# Designing a minibinder for a CRISPR-associated protein

A phenylalanine stands out on one strand of the target, a CRISPR-associated protein from Bacillota. The 72-residue starting minibinder lays its first strand alongside, and both that strand and its first helix rest against the aromatic ring.

Target sequence: MSENIFINFSNHPSNRWSNEQKKAALNYGEIIDIPFPSVDSNGDESYIKETGNKMIERIMSYHPKAVLCQGEFTLAYYIISALMRNEIIVLAACSNRNVKEDGNKKIVEFNFVRFRSYIA

Starting binder: GGMQLILIFPPSAFDERIVEAEMEEAAREYRAKILAADPGSDPVVFVTGVEVEETGKHIIVYVDYDYIDLNQ

The predicted pose of the binder on its target:
């Protein structure tokens, strides 16, 4: 039986996503939001490992088909690596960038395009 | 006077590292415009305000800039 859970592991609740992003996530499964933890800037590698292991255990308990992972680089990398070793699809959101200048204003708009898998 | 940078993100694209990069690029562009208008100047561009607005479907960052001329 395939897992039909998409985990949003970020600090942006899925109820605030565009319809396009929600639809893309729903193609993987039911969306469950798990907030990405605050990462103490003074924490060392042991802190990252301990924090990461707790989050990996929680994420894995849902048996997700896919995980969108967005947060502090070092913790995110640790978690992404572990999830991929367990054959879980780990995603990033891709956007395009559009620039417009209007008088003394610069306007930069980012729009969701797709999810893309991390690869090894 | 001044210049404003407006960044519009869907939540999935919001990233503080992108915000910082866009702020630095806009500051460089503003400095270049000041120099083009006054080549004898030595402008230092700085941020005078940052405001974040969440509209349900977007995160909007407003960055205001001004400058001082070190050759003044």
């Amino acid at each position: 039986m395939s897992e039909n859970i998409f985990i949003n592991f970020s600090n942006h609740p899925s109820n605030r996503w565009s319809n396009e992003q929600k639809k893309a996530a729903l193609n993987y499964g039911e969306i469950i939001d798990i907030p990405f933890p605050s990462v103490d800037s003074n924490g060392d590698e042991s802190y990252i490992k301990e924090t990461g292991n707790k989050m990996i255990e929680r994420i894995m308990s849902y048996h997700p088909k896919a995980v969108l992972c967005q947060g502090e680089f070092t913790l995110a990398y640790y978690i992404i690596s572990a999830l991929m070793r367990n054959e879980i699809i780990v995603l990033a959101a891709c956007s395009n960038r559009n620039v417009k200048e209007d008088g003394n204003k610069k306007i930069v708009e980012f729009n969701f395009v797709r999810f893309r898998s991390y690869i090894a | 006077g001044g210049m404003q940078l407006i960044l519009i993100f869907p939540p999935s694209a919001f990233d503080e590292r992108i915000v910082e990069a866009e702020m630095e690029e806009a500051a460089r562009e503003y400095r270049a415009k000041i120099l083009a208008a006054d080549p004898g100047s030595d402008p230092v561009v700085f941020v005078t305000g940052v405001e974040v607005e969440e509209t349900g479907k977007h995160i909007i960052v407003y960055v205001d800039y001004d400058y001082i001329d070190l050759n003044q």

All structures and changes in binding described here are computed rather than measured. Each mutant is made from, and compared with, the template, meaning the best design so far. Substitutions are always in the binder.

## 1. Position 7

Binder L7, in the first strand, rests on target V108. Would L to Q at position 7 help or hurt the interaction?

Prediction: Neither, really. Glutamine only grazes V108, but binder E22 now leans on that residue, perhaps compensating.

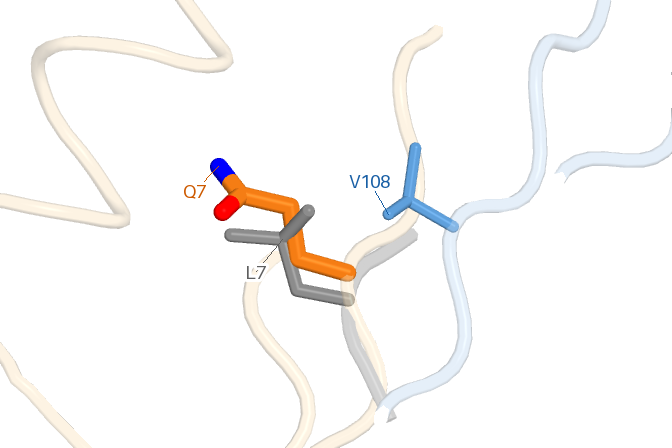
L to Q at position 7 beside target V108, with the old side chain gray, the new one orange and the target blue. Only one of the repeated predictions is pictured each time, with dashes for its possible hydrogen bonds; only those that persist from model to model count as bonds in the text.

## 2. Position 14

Binder loop residue F14 lies against target H12 and makes a backbone hydrogen bond to target Q70. Does F to N at position 14 disrupt association?

Prediction: No, association is essentially unaffected. Asparagine merely brushes H12, suggesting that neither contact is essential.

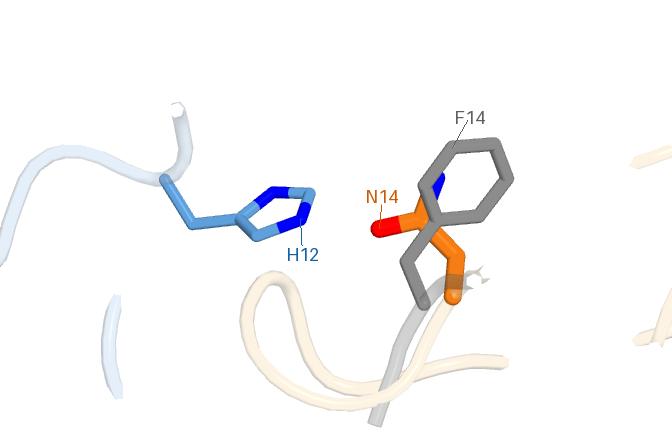
F to N at position 14, with target H12.

## 3. Positions 2 and 25

Binder G2 makes a backbone hydrogen bond to target N104, while helical E25 forms salt bridges with target R97 and K106. In what direction, if any, would G to N at position 2 and E to D at position 25 move binding?

Prediction: It stays put. Those bonds give way to glancing contacts, so they seem dispensable here.

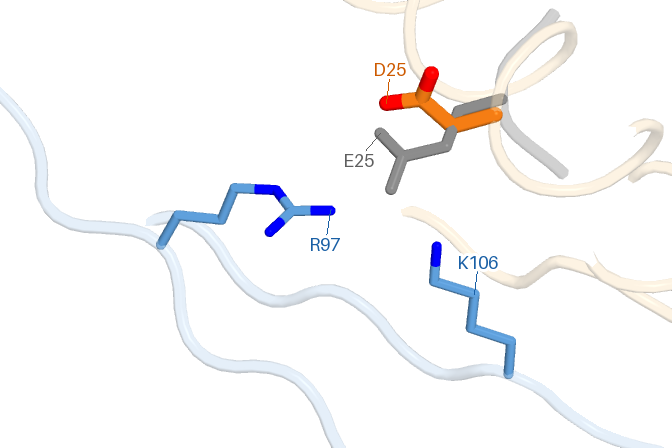
E to D at position 25, with target R97 and K106.

## 4. Positions 6 and 13

Binder I6 pairs its backbone with target K106 and V108 and touches I107; binder A13 skims target S95 and F110. How should I to N at position 6 with A to G at position 13 rank in binding?

Prediction: Level with the template. N6 keeps the same contacts, G13 has no steady partner, and binder Q4 meets target K105. Strand pairing uses backbone atoms, which may explain the tolerance.

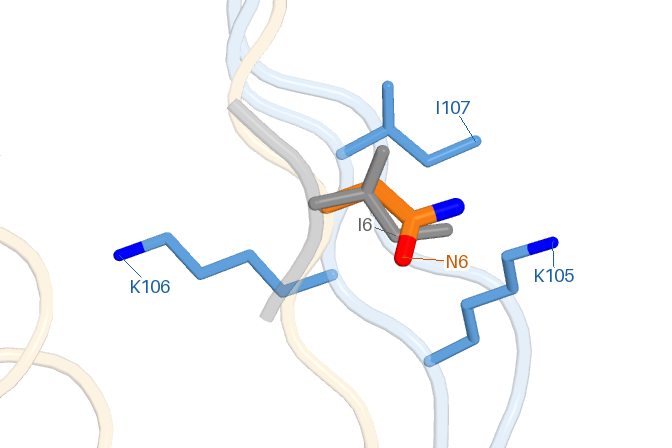
I to N at position 6, with target K105, K106 and I107.

## 5. Positions 4 and 25

Binder Q4 pairs its backbone with target N104 and K106, and binder E25 bridges to target R97 and K106. Is Q to M at position 4 with E to K at position 25 an improvement or a regression?

Prediction: Neither; binding is on par. M4 preserves the pairing, while K25 puts positive charge near R97, apparently at little cost.

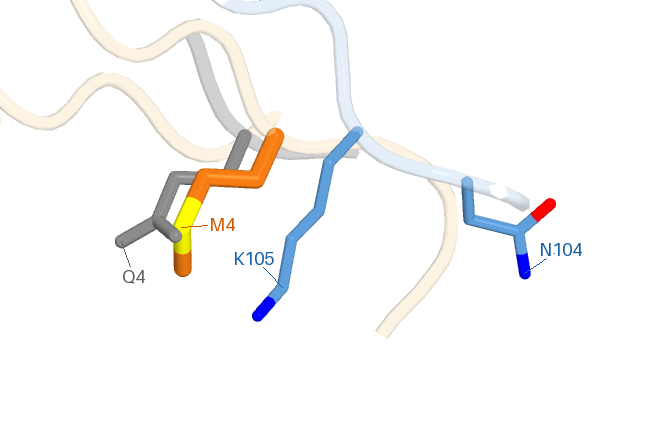
Q to M at position 4, with target N104 and K105.

## 6. Position 54

Binder E54, in the second strand, forms a salt bridge with target R16. Would E to D at position 54 make binding worse or better?

Prediction: Better, and this mutant becomes the template. The bridge persists. A shorter acid may hold it with less flexibility, though the contacts alone do not explain the gain.

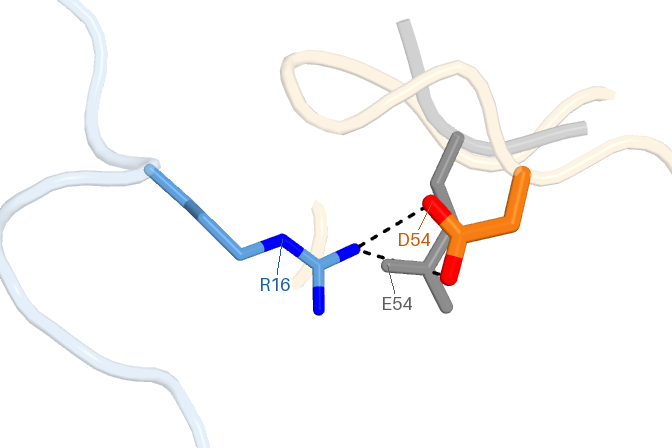
E to D at position 54, with target R16.

## 7. Positions 11 and 13

In the binder's loop, P11 touches target R16 and makes a backbone hydrogen bond to target H12, while A13 grazes target S95. Would P to W at position 11 and A to L at position 13 help or hurt binding?

Prediction: Help; both are carried forward. W11 covers target H12, P13 and R16, L13 reaches target N111 and F112, and binder S12 gains contacts with target H12 and W17. The larger side chains probably bury more surface, but their contributions cannot be separated here.

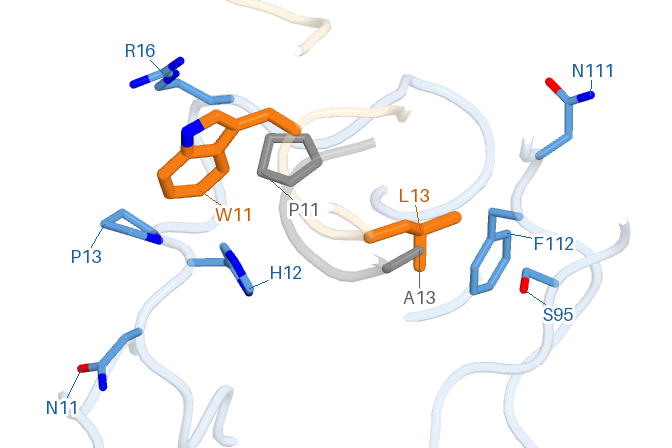
P to W at position 11 and A to L at position 13, with target H12, P13, R16, N111 and F112.

## 8. Positions 4 and 29

Binder Q4 pairs with target N104 and K106; helical E29 bridges to K106 but lies near the target's acidic E101. Does Q to M at position 4 with E to S at position 29 disrupt association?

Prediction: Yes, severely. The binder can no longer be placed reliably, leaving no contacts to explain why. M4 is tolerated in mutant 5, so S29 or the combination in this template may be responsible.

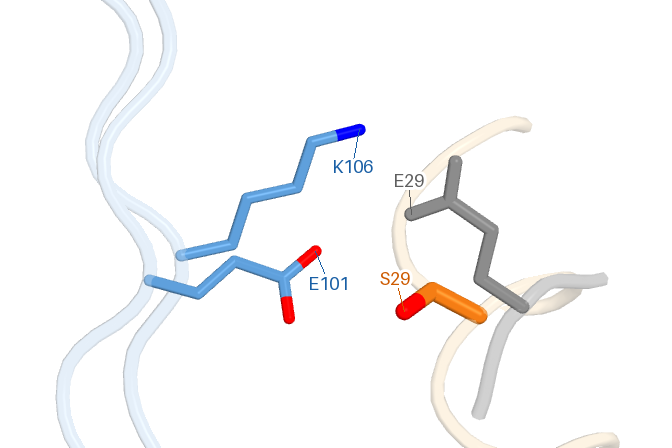
E to S at position 29, laid onto the template's pose, with target E101 and K106.

## 9. Position 13

Binder L13 nestles against target N111 and F112. In what direction, if any, would L to T at position 13 move binding?

Prediction: Downward. Threonine loses both contacts and only skims target S95 and F110. It is probably too short and polar to replace leucine.

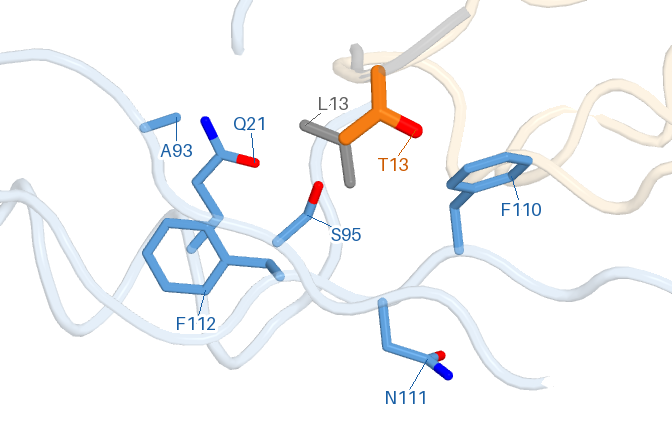
L to T at position 13, with target S95, F110, N111 and F112.

## 10. Position 54

Binder D54 pairs its charge with target R16. How should D to H at position 54 rank in binding?

Prediction: Below the template. Histidine finds no lasting partner. Binder W11 and S12 also lose contacts around target H12, although binder L13 gains target S95 and F110. An acid here likely steadies R16 and the neighbouring interface.

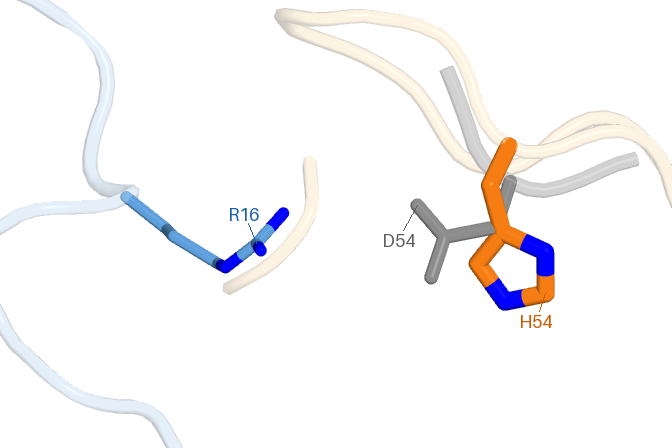
D to H at position 54, with target R16.

## 11. Positions 26 and 57

The binder's helical A26 scarcely reaches target K106, and its loop residue K57 sits near the like-charged target K22. Is A to M at position 26 with K to G at position 57 an improvement or a regression?

Prediction: Neither; binding is comparable and the template stays. M26 settles on K106, binder M3 meets target N104, and G57 grazes target R16. Adding contacts and removing a like charge apparently need not pay off.

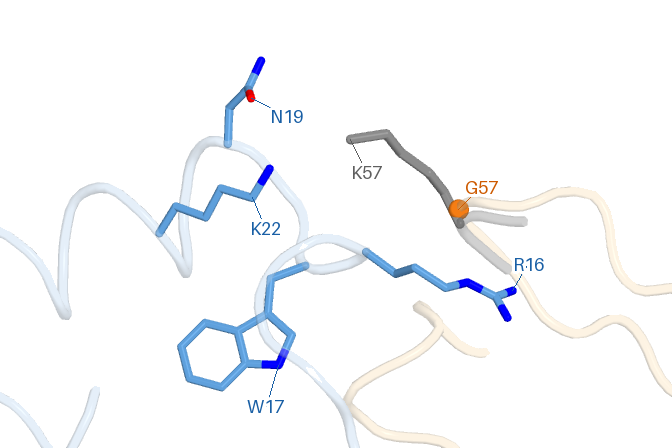
K to G at position 57, with target R16 and K22.

## 12. Positions 7 and 17

Binder L7 touches target V108, and the binder's helical R17 lies on target F73. Would L to F at position 7 and R to F at position 17 make binding worse or better?

Prediction: Worse. F7 retains V108, but F17 has no stable contact, and binder S12, L13 and E22 lose packing against target W17, N111 and F110, respectively. Either rigid ring could be shifting the fit.

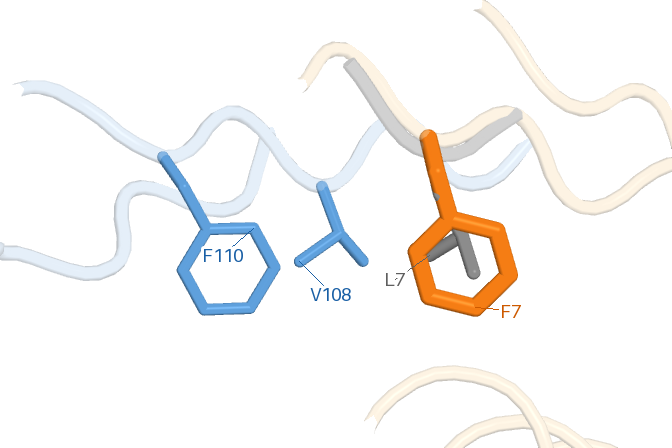
L to F at position 7, with target V108 and F110.

## 13. Positions 5 and 13

Binder strand residue L5 leans on target K106, and binder L13 on target N111 and F112. Would L to R at position 5 and L to F at position 13 help or hurt binding?

Prediction: Hurt. F13 spreads across target A93, C94, S95 and F112, while R5 brings positive charge beside target R97 and K106. Binder E25 and K33 each lose a salt bridge. Repulsion is plausible, but the bulkier ring may also contribute.

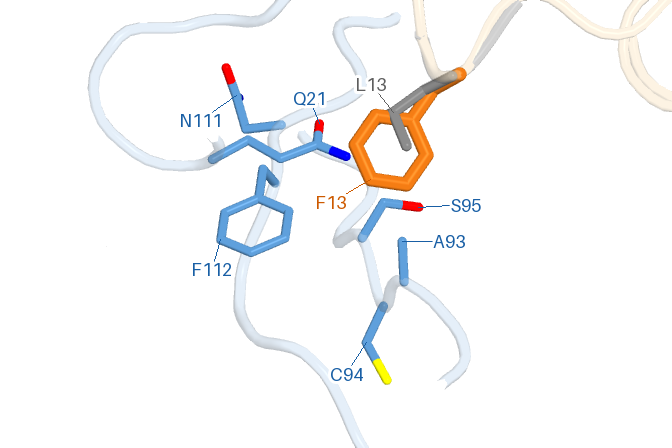
L to F at position 13, with target A93, C94, S95, N111 and F112.

## 14. Positions 11 and 17

Binder W11 covers target H12, P13 and R16, and binder R17 meets target F73. Does W to Q at position 11 with R to W at position 17 disrupt association?

Prediction: Yes, it weakens. The new tryptophan keeps F73. Q11 touches R16 and makes a backbone hydrogen bond to H12, but no longer packs against H12 or P13. Lost aromatic coverage is a likely cause, though neither substitution is isolated.

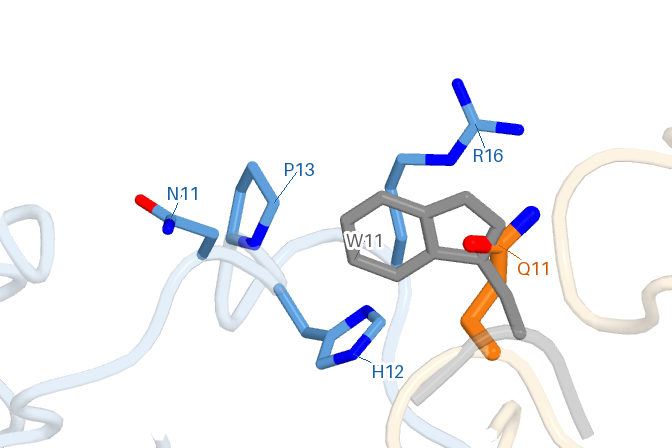
W to Q at position 11, with target H12, P13 and R16.

## 15. Position 11

Binder W11 spans target H12, P13 and R16. In what direction, if any, would W to Y at position 11 move binding?

Prediction: No real direction; the template keeps W11. Tyrosine reaches the same residues, suggesting that either aromatic face suits this patch.

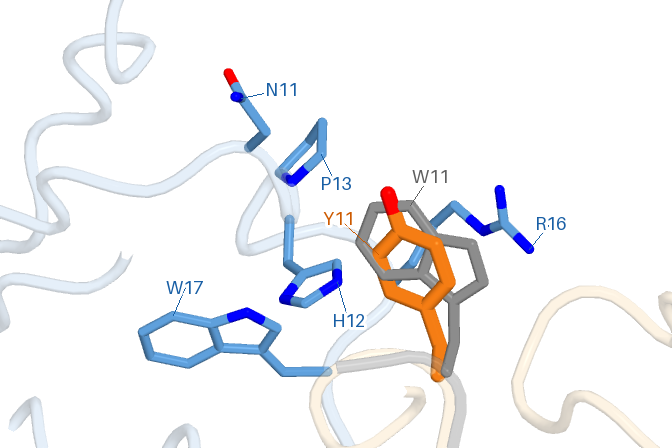
W to Y at position 11, with target H12, P13 and R16.

## 16. Positions 7 and 12

Binder L7 contacts target V108. Binder S12 fits against target H12 and W17 and hydrogen-bonds to target H12 and Q21. How should L to E at position 7 with S to H at position 12 rank in binding?

Prediction: Far below the template, with no trustworthy bound arrangement. Histidine may crowd a tight site, or glutamate may be costly beside nonpolar V108; the cause remains unresolved.

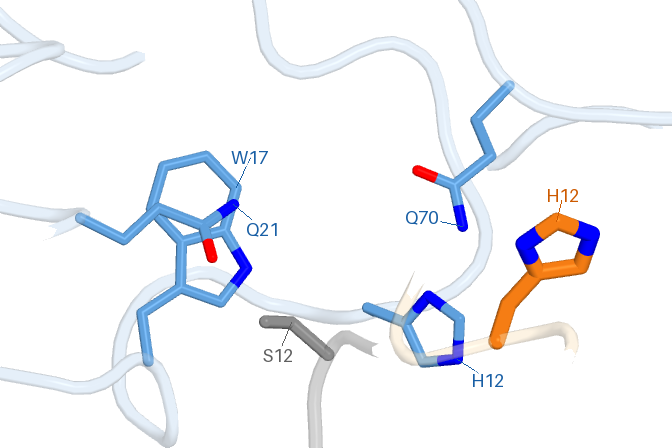
S to H at position 12, laid onto the template's pose, with target H12, W17, Q21 and Q70.

## 17. Positions 12 and 29

Binder S12 contacts target H12, W17 and Q21, while binder E29 bridges to target K106 near target E101. Is S to G at position 12 with E to N at position 29 an improvement or a regression?

Prediction: An improvement in binding, and both are kept. G12 retains only the backbone bond to H12, N29 just brushes K106, and binder W11 gains a hydrogen bond to the backbone of target P13. Glycine may let the loop settle, and asparagine may relieve repulsion from E101; either could account for the gain.

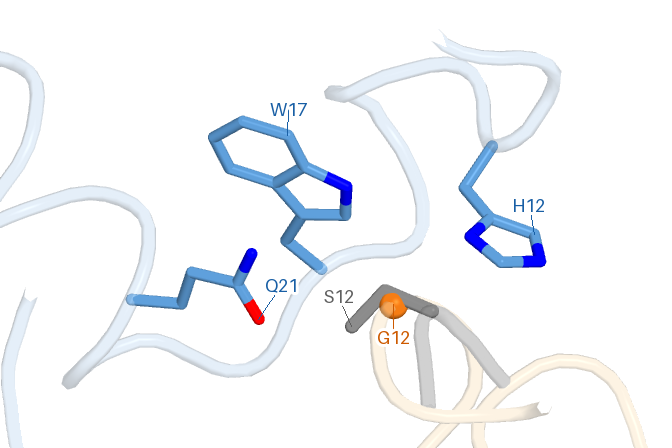
S to G at position 12, with target H12, W17 and Q21.

## The resulting design

Mutant 17 is the best overall, carrying W11, G12, L13, N29 and D54. Its interface is confidently modelled, and its predicted binding is far better than the starting binder's.

Final binder: GGMQLILIFPWGLFDERIVEAEMEEAARNYRAKILAADPGSDPVVFVTGVEVEDTGKHIIVYVDYDYIDLNQ

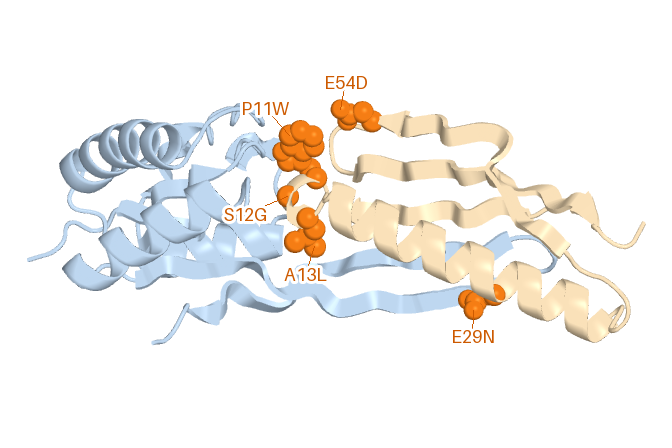
The final complex, with the target pale blue, the binder pale orange and side chains that differ from the start as orange spheres.

## What this target wants

The predictions favor a binder strand whose positions 4, 6 and 8 pair with the target backbone from N104 to F110, while binder F9, P10, I18 and E22 gather around target F110. In the adjoining loop, they favor tryptophan or tyrosine at 11, a small residue at 12, and leucine at 13 against target N111 and F112. Position 54 does best with an acid, preferably aspartate, facing target R16.

They disfavor threonine at 13 and histidine at 54. With less certainty, because the evidence comes from paired substitutions, they favor arginine at 17 and asparagine rather than serine at 29, and they argue against positive charge at 5, negative charge at 7 and bulk at 12.